# Reading side-chain replacements in an antibody against a YgiT-type zinc finger

The target was a bacterial YgiT-type zinc finger domain-containing protein. The site on it combined cysteine-bearing loops, neighbouring strands and one face of a helix, mixing exposed backbone with nonpolar and charged side chains.

Target sequence: MANCPLCGGEKKLGKTIYSVDLRGGVVVVRDVPAQICSQCGEEWIDAQTAQVLEEIVNEAKKRACQVEVLSF

Starting antibody Fv: VH: EVQLVQSGAEVKKPGSSVKVSCKASGGTFSSFLISWVRQAPGQGLEWMGVIYPSNGNTDYAQKFQGRVTITADESTSTAYMELSSLRSEDTAVYYCARAPRETRSPALQYWGQGTLVTVSS VL: NFMLTQPHSVSESPGKTVTISCTRSSGSIIQSYIQWYQQRPGSAPTTVIYRNNQRPSGVPDRFSGSIDSSSNSASLTISGLKTEDEADYYCQSYDYDVSTYVFGGGTKLTVL

This is the structural model for those sequences.
């Protein structure tokens, strides 16, 4: 795995939570695959994961919930 | 309080090199990265490269690969950026910048005052 | 490789609200955190927003940041404009594909 670009520490596979504040509510997505720096804790998601998250968030916007918690 | 103090302005001829220093005080020198960013007159910010003082690793923007060398001396808490084969287009203000430890973020929250390097015949 | 595009300039009157956009050219805006920097004439930049919407200590709460995945953009919003807010503003992100910090081209804010 490539080292963290912020601190040079080792990145390890893990899971994180993504949240976004939409004007009409908030969407939280749990269990998001990420590489997490063991030294500074910065989280890195790849382009494919980001694309899936974008699709999840866009579908959640259509439901207009005030709070929604989803799994990746 | 984190402070970054840079060396003074320089006037250089084309083809020469410049080495700008950046002395850090406050906080732990080896905690996070030090980046170098330049700004040509009337232009925007341009990232040049980074050093991780804890292990000495560097990354350079491709535009500067082969011309830039970034180093750090932990004993003096000082980072250096050397740019070689200077051209008139390298006339710019050169900044060092550092992410604060507590934000765990790529944000360059502490900036040096800038060093004007003028390249003219 | 992606670019961040900002309007060249924006203007607004004191007391009003302005929004400065930052559009990512390829890949999703949500992939990387967005930072915003303020640069007054003759001075080094300072951070006003990091991690999309966080304010460093000392930055007034009239500065706020957001991202919008449907327009693939980030926004810096400054409410209650003051004359001292007149500055250049830069967004910044990280390009994982080439391990590079990416700055937007900058926006000159004029407070009339």

All structures and binding outcomes described here were predicted by computer, and none came from an experiment. Antibody residues are labelled heavy or light and numbered sequentially along each chain. Each variant was made from, and compared with, the best design up to that point, called the parent.

## Light CDR-L3 and target residues W44 to A47

Light Y96V was expected to enhance affinity greatly. The tyrosine had rested against target W44, and the smaller valine kept that contact. Nearby, light D97 gained contact with target D46 and a hydrogen bond to the backbone of target A47. Light S28 reached target A50, while light I30 left target Y18. A compact nonpolar side chain may have let the loop settle more closely than the ring allowed. This variant became the parent.

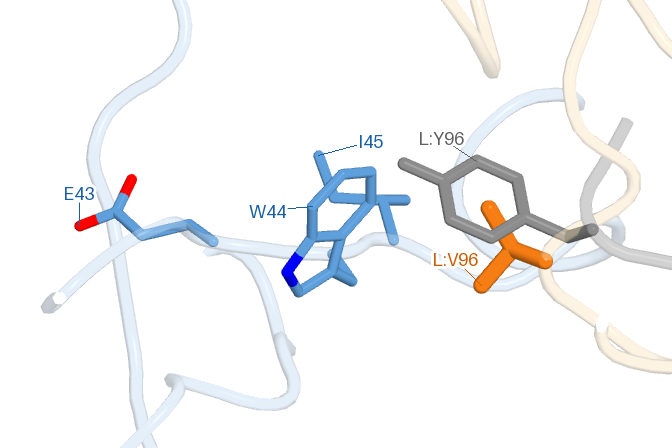
Light Y96V is shown with target E43, W44 and I45, with the old side chain in gray, the new one in orange and target residues in blue. The close-ups each come from a single predicted structure, whose polar contacts are dashed; the description keeps to bonds found in a majority of the models.

Light D97H was predicted to destabilize the complex severely. The aspartate had hydrogen-bonded to the target A47 backbone despite lying against the like-charged target D46. With histidine, the antibody could not be placed reliably, so no new contacts could be read. The short hydrogen-bond acceptor was perhaps worth more than relief from charge repulsion, and it stayed.

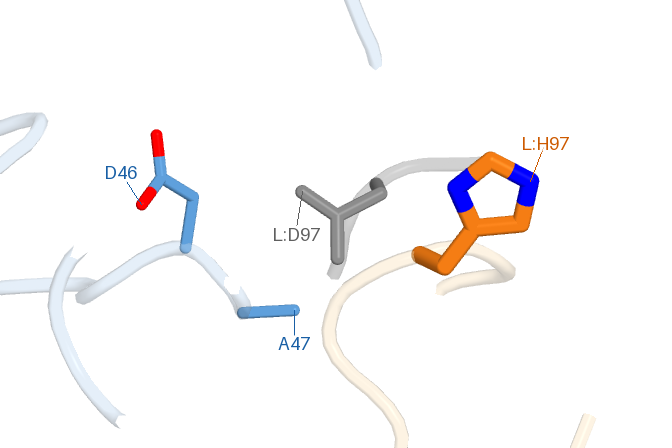
Light D97H is shown beside target D46 and A47.

## Around target L6 and W44

Heavy L33G, in CDR-H1, was predicted to be advantageous. Leucine had leaned on target L6, which glycine only grazed, but heavy P106 in CDR-H3 now met target W44. Removing bulk may have let the surrounding loops fit better, outweighing the lost packing. The replacement was carried forward.

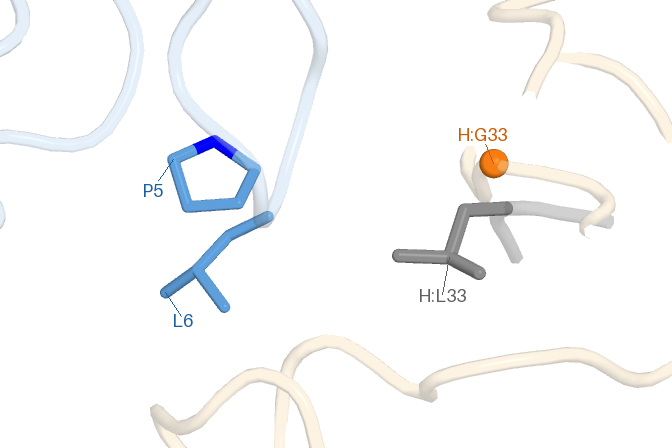
Heavy L33G is shown with target P5 and L6.

A large reduction in affinity was expected for light V96H. Valine had sat against target W44, whereas the histidine variant yielded no dependable arrangement of the complex. Since both tyrosine and histidine fared worse than valine, this position seemed to suit a small aliphatic group better than a ring bearing polar atoms. The parent kept valine.

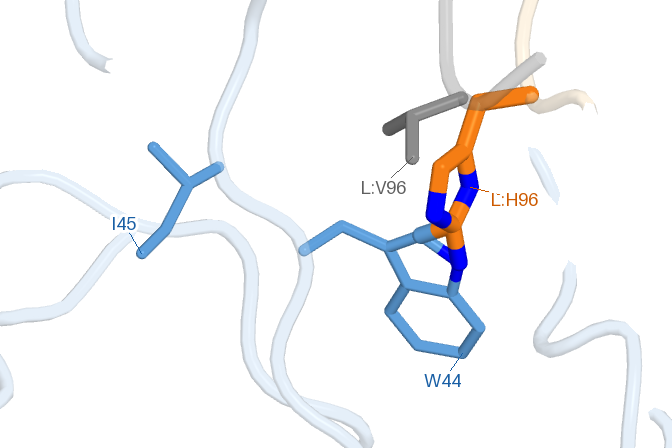
Light V96H is shown near target W44 and I45.

## The heavy chain and the cysteine-bearing loops

Heavy N55L, in CDR-H2, was predicted to be highly damaging. Asparagine had formed a hydrogen bond with the backbone of target G8. Leucine is similar in size, but its side chain cannot make that bond, a plausible cause although the variant's binding geometry remained uncertain. It was not kept.

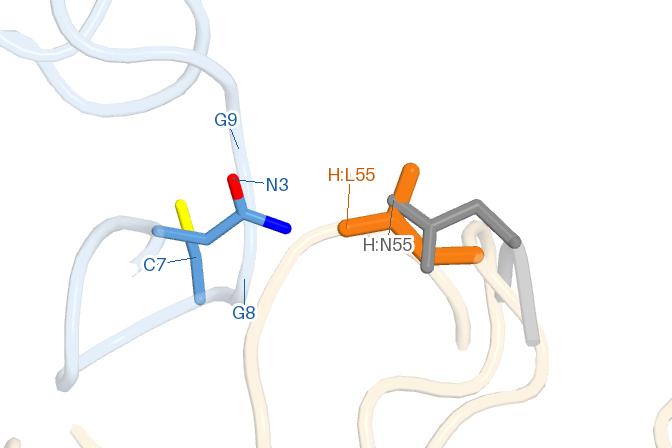
Heavy N55L is shown with target N3, C7, G8 and G9.

In CDR-H3, heavy R101M was expected to reduce affinity sharply. Arginine had made no consistent contact with the target. Methionine touched target C40, and light R51 gained a salt bridge to target E42. These apparent gains did not explain the result, and the parent was unchanged.

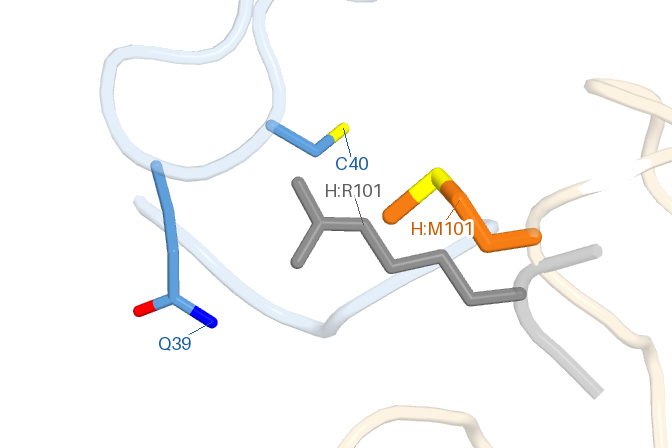
Heavy R101M is shown beside target Q39 and C40.

Strong destabilization of the complex was predicted for heavy N57R, in CDR-H2. Asparagine had lain against target N3 and hydrogen-bonded to both that residue and the target G8 backbone. Arginine still touched target N3 but made neither bond, and light Q31 lost its packing against target I45. A new hydrogen bond from heavy Y52 to the target P5 backbone and a salt bridge from light R51 to target E42 apparently did not compensate. Asparagine, whose short amide probably matched the spacing here, was retained.

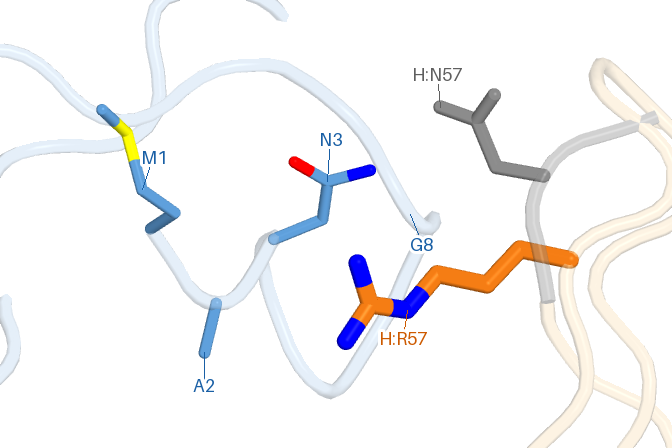
Heavy N57R is shown with target M1, A2, N3 and G8.

Heavy N55S was expected to reduce affinity substantially. The parent's asparagine had bonded to the target G8 backbone, while the serine variant had no trustworthy placement. Serine is polar but shorter, so this result, together with leucine's, suggested that the position needed reach as well as hydrogen-bonding ability. The parent stood.

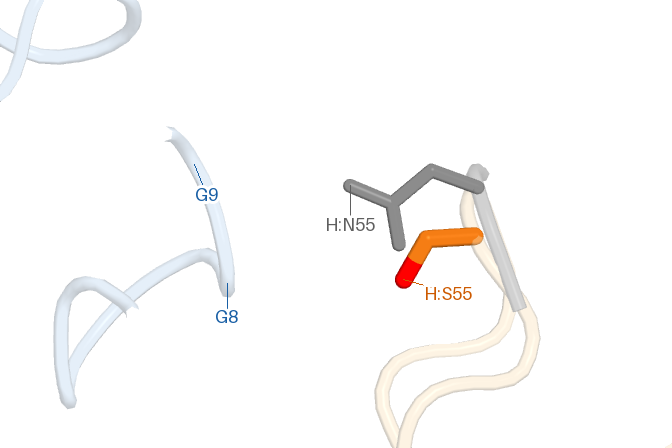
Heavy N55S is shown near target G8 and G9.

## Light CDR-L1 and the target helix

Light I30L was predicted to stabilize the complex. Isoleucine had covered target A50, L53 and E54. Leucine kept the latter two, exchanged target A50 for V57 farther along the helix, and used its own backbone to hydrogen-bond to target Y18.

Elsewhere, heavy Y52 bonded to the target P5 backbone, heavy P106 met target L6, and light S28 settled against target E54. Packing was lost between light Q31 and target I45, and between light D97 and target D46. Moving the side-chain branch outward by one carbon may have fitted the helix better while keeping the same nonpolar character. This variant became the parent.

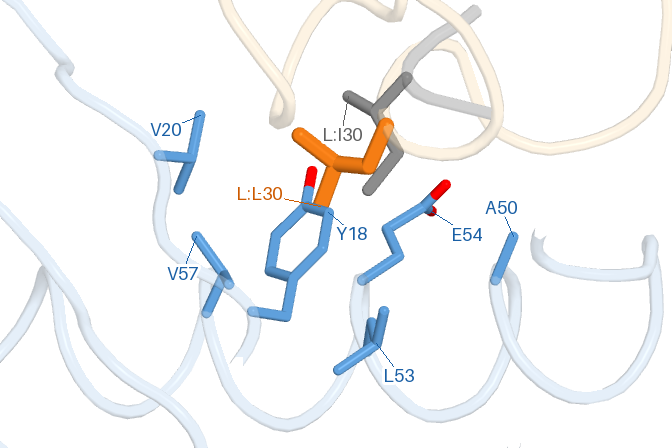
Light I30L is shown with target Y18, V20, A50, L53, E54 and V57.

## The acidic target residues E42 and D46

Heavy R104N, in CDR-H3, was predicted to be very damaging. Arginine had lain along target E42 and formed a salt bridge with it, whereas asparagine touched target L6 instead. The short, neutral amide presumably lacked the length and charge to engage the glutamate, and arginine remained.

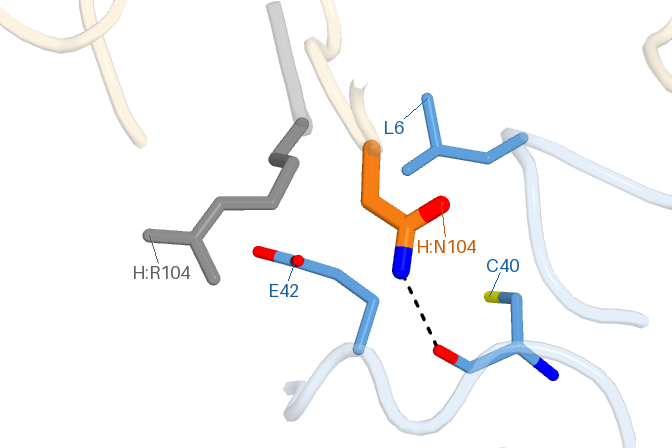
Heavy R104N is shown with target L6, C40 and E42.

Affinity was expected to fall steeply with light D97K, in CDR-L3. In this parent the aspartate only brushed target D46 and A47, and the lysine variant could not be positioned with confidence. Such faint contacts did not account for so large an effect. As histidine had also fared poorly, aspartate may have helped to shape the loop. It was kept.

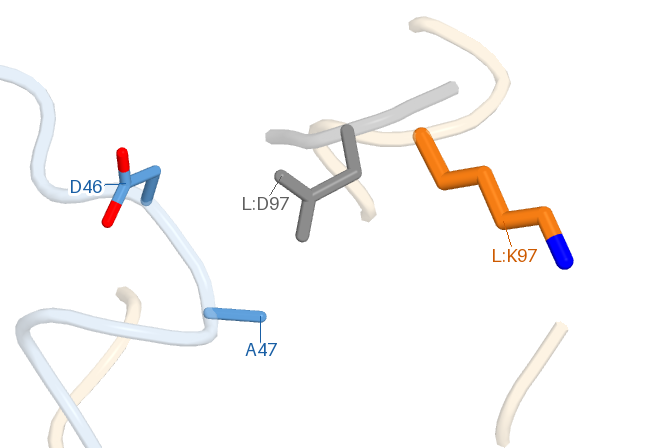
Light D97K is shown beside target D46 and A47.

## The target loop from P5 to G9

Heavy N55D was predicted to destabilize the complex markedly. Asparagine had bonded to the target G8 backbone, and no reliable geometry emerged for aspartate, which has nearly the same shape but cannot ordinarily donate a side-chain hydrogen bond. A need for a donor of the right length would fit leucine, serine and aspartate alike. The parent kept its amide.

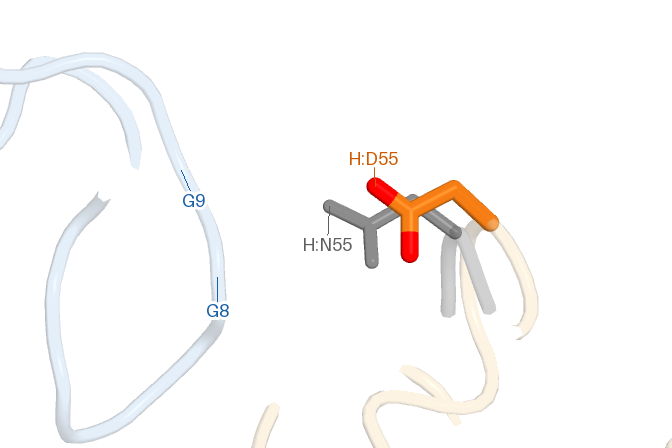
Heavy N55D is shown near target G8 and G9.

Heavy S105A, in CDR-H3, was predicted to be tolerated, with essentially no change. Serine and alanine each only skimmed target L6, suggesting that the hydroxyl contributed little. The replacement was not carried forward.

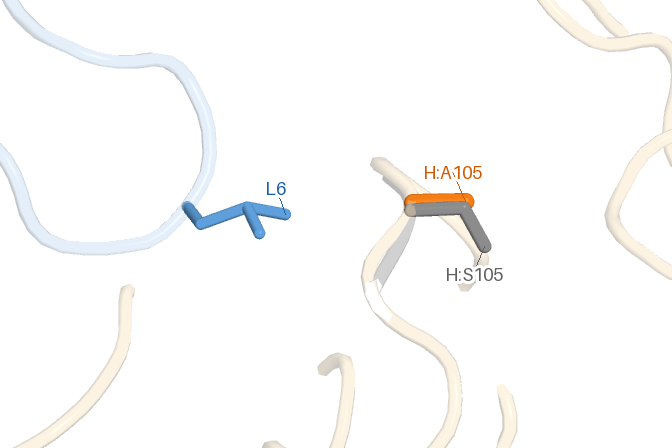
Heavy S105A is shown beside target L6.

Heavy Y52F, in CDR-H2, was expected to leave affinity about the same. Phenylalanine lost the hydrogen bond to the target P5 backbone but still spanned target P5, L6, C7 and G8. The ring therefore appeared to matter more than its hydroxyl. Tyrosine stayed in the parent.

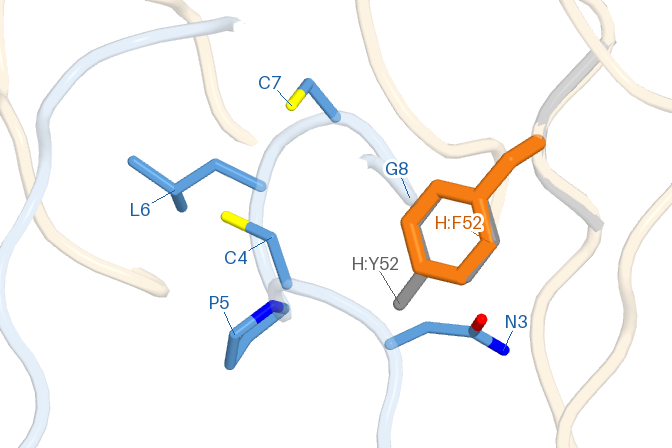
Heavy Y52F is shown with target residues N3 through G8.

## The start of the target helix

Light Q31F, in CDR-L1, was predicted to be severely damaging. Glutamine had hydrogen-bonded to the target I45 backbone and touched target D46, A47 and A50. Phenylalanine instead pressed against target Y18, I45, A50 and L53, and the antibody shifted on the site.

Heavy T58 and D59 picked up target N3, and heavy P106 reached target P5. However, heavy G33 lost a backbone-to-backbone hydrogen bond that it made with target L6 in this parent, while heavy Y52 lost its bond to target P5 and its contact with target L6. The bulky ring seemed to gain local packing at the expense of the wider fit, and it was not adopted.

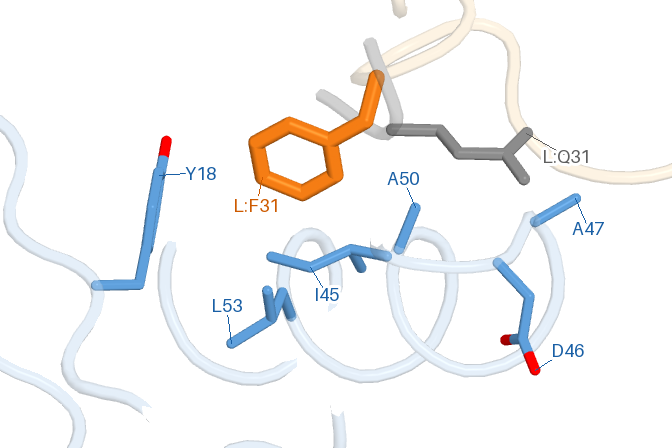
Light Q31F is shown with target Y18, I45, D46, A47, A50 and L53.

## The interface as a whole

The best design combined heavy L33G with light I30L/Y96V and was predicted to form a far more stable complex than the starting antibody, with a confidently modelled interface.

Final antibody Fv: VH: EVQLVQSGAEVKKPGSSVKVSCKASGGTFSSFGISWVRQAPGQGLEWMGVIYPSNGNTDYAQKFQGRVTITADESTSTAYMELSSLRSEDTAVYYCARAPRETRSPALQYWGQGTLVTVSS VL: NFMLTQPHSVSESPGKTVTISCTRSSGSILQSYIQWYQQRPGSAPTTVIYRNNQRPSGVPDRFSGSIDSSSNSASLTISGLKTEDEADYYCQSYDVDVSTYVFGGGTKLTVL

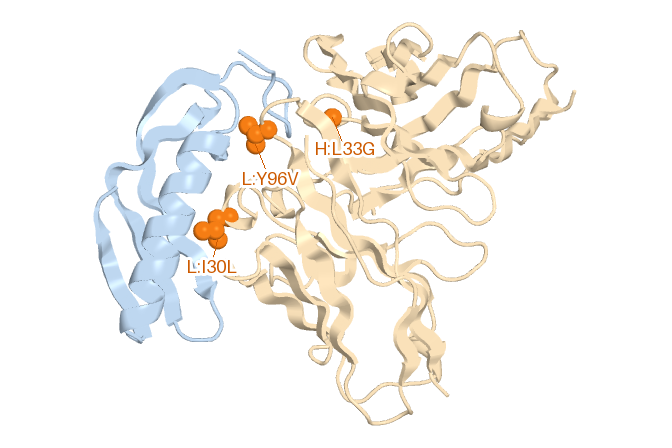
The whole final complex is shown with the target in pale blue, the antibody in pale orange and side chains that differ from the start as orange spheres.

The predictions favored well-fitted nonpolar groups over sheer bulk: valine at light 96 against target W44, leucine at light 30 along the helix, and glycine at heavy 33, whose backbone bonded to that of target L6. Either tyrosine or phenylalanine served at heavy 52, and either serine or alanine at heavy 105. Light framework residues 66 to 70 also met target V20, R23, N58 and K61, but their preferences went untested.

Among polar groups, the predictions favored asparagines at heavy 55 and 57 for the target G8 backbone, glutamine at light 31 for the target I45 backbone, and arginine at heavy 104 for target E42. They also preferred aspartate at light 97 and arginine at heavy 101, for less evident reasons. They argued against rings at light 96, against choosing lysine at light 97 merely because a target acid lay nearby, and against trading an amide's hydrogen bond to the target backbone for extra hydrophobic surface.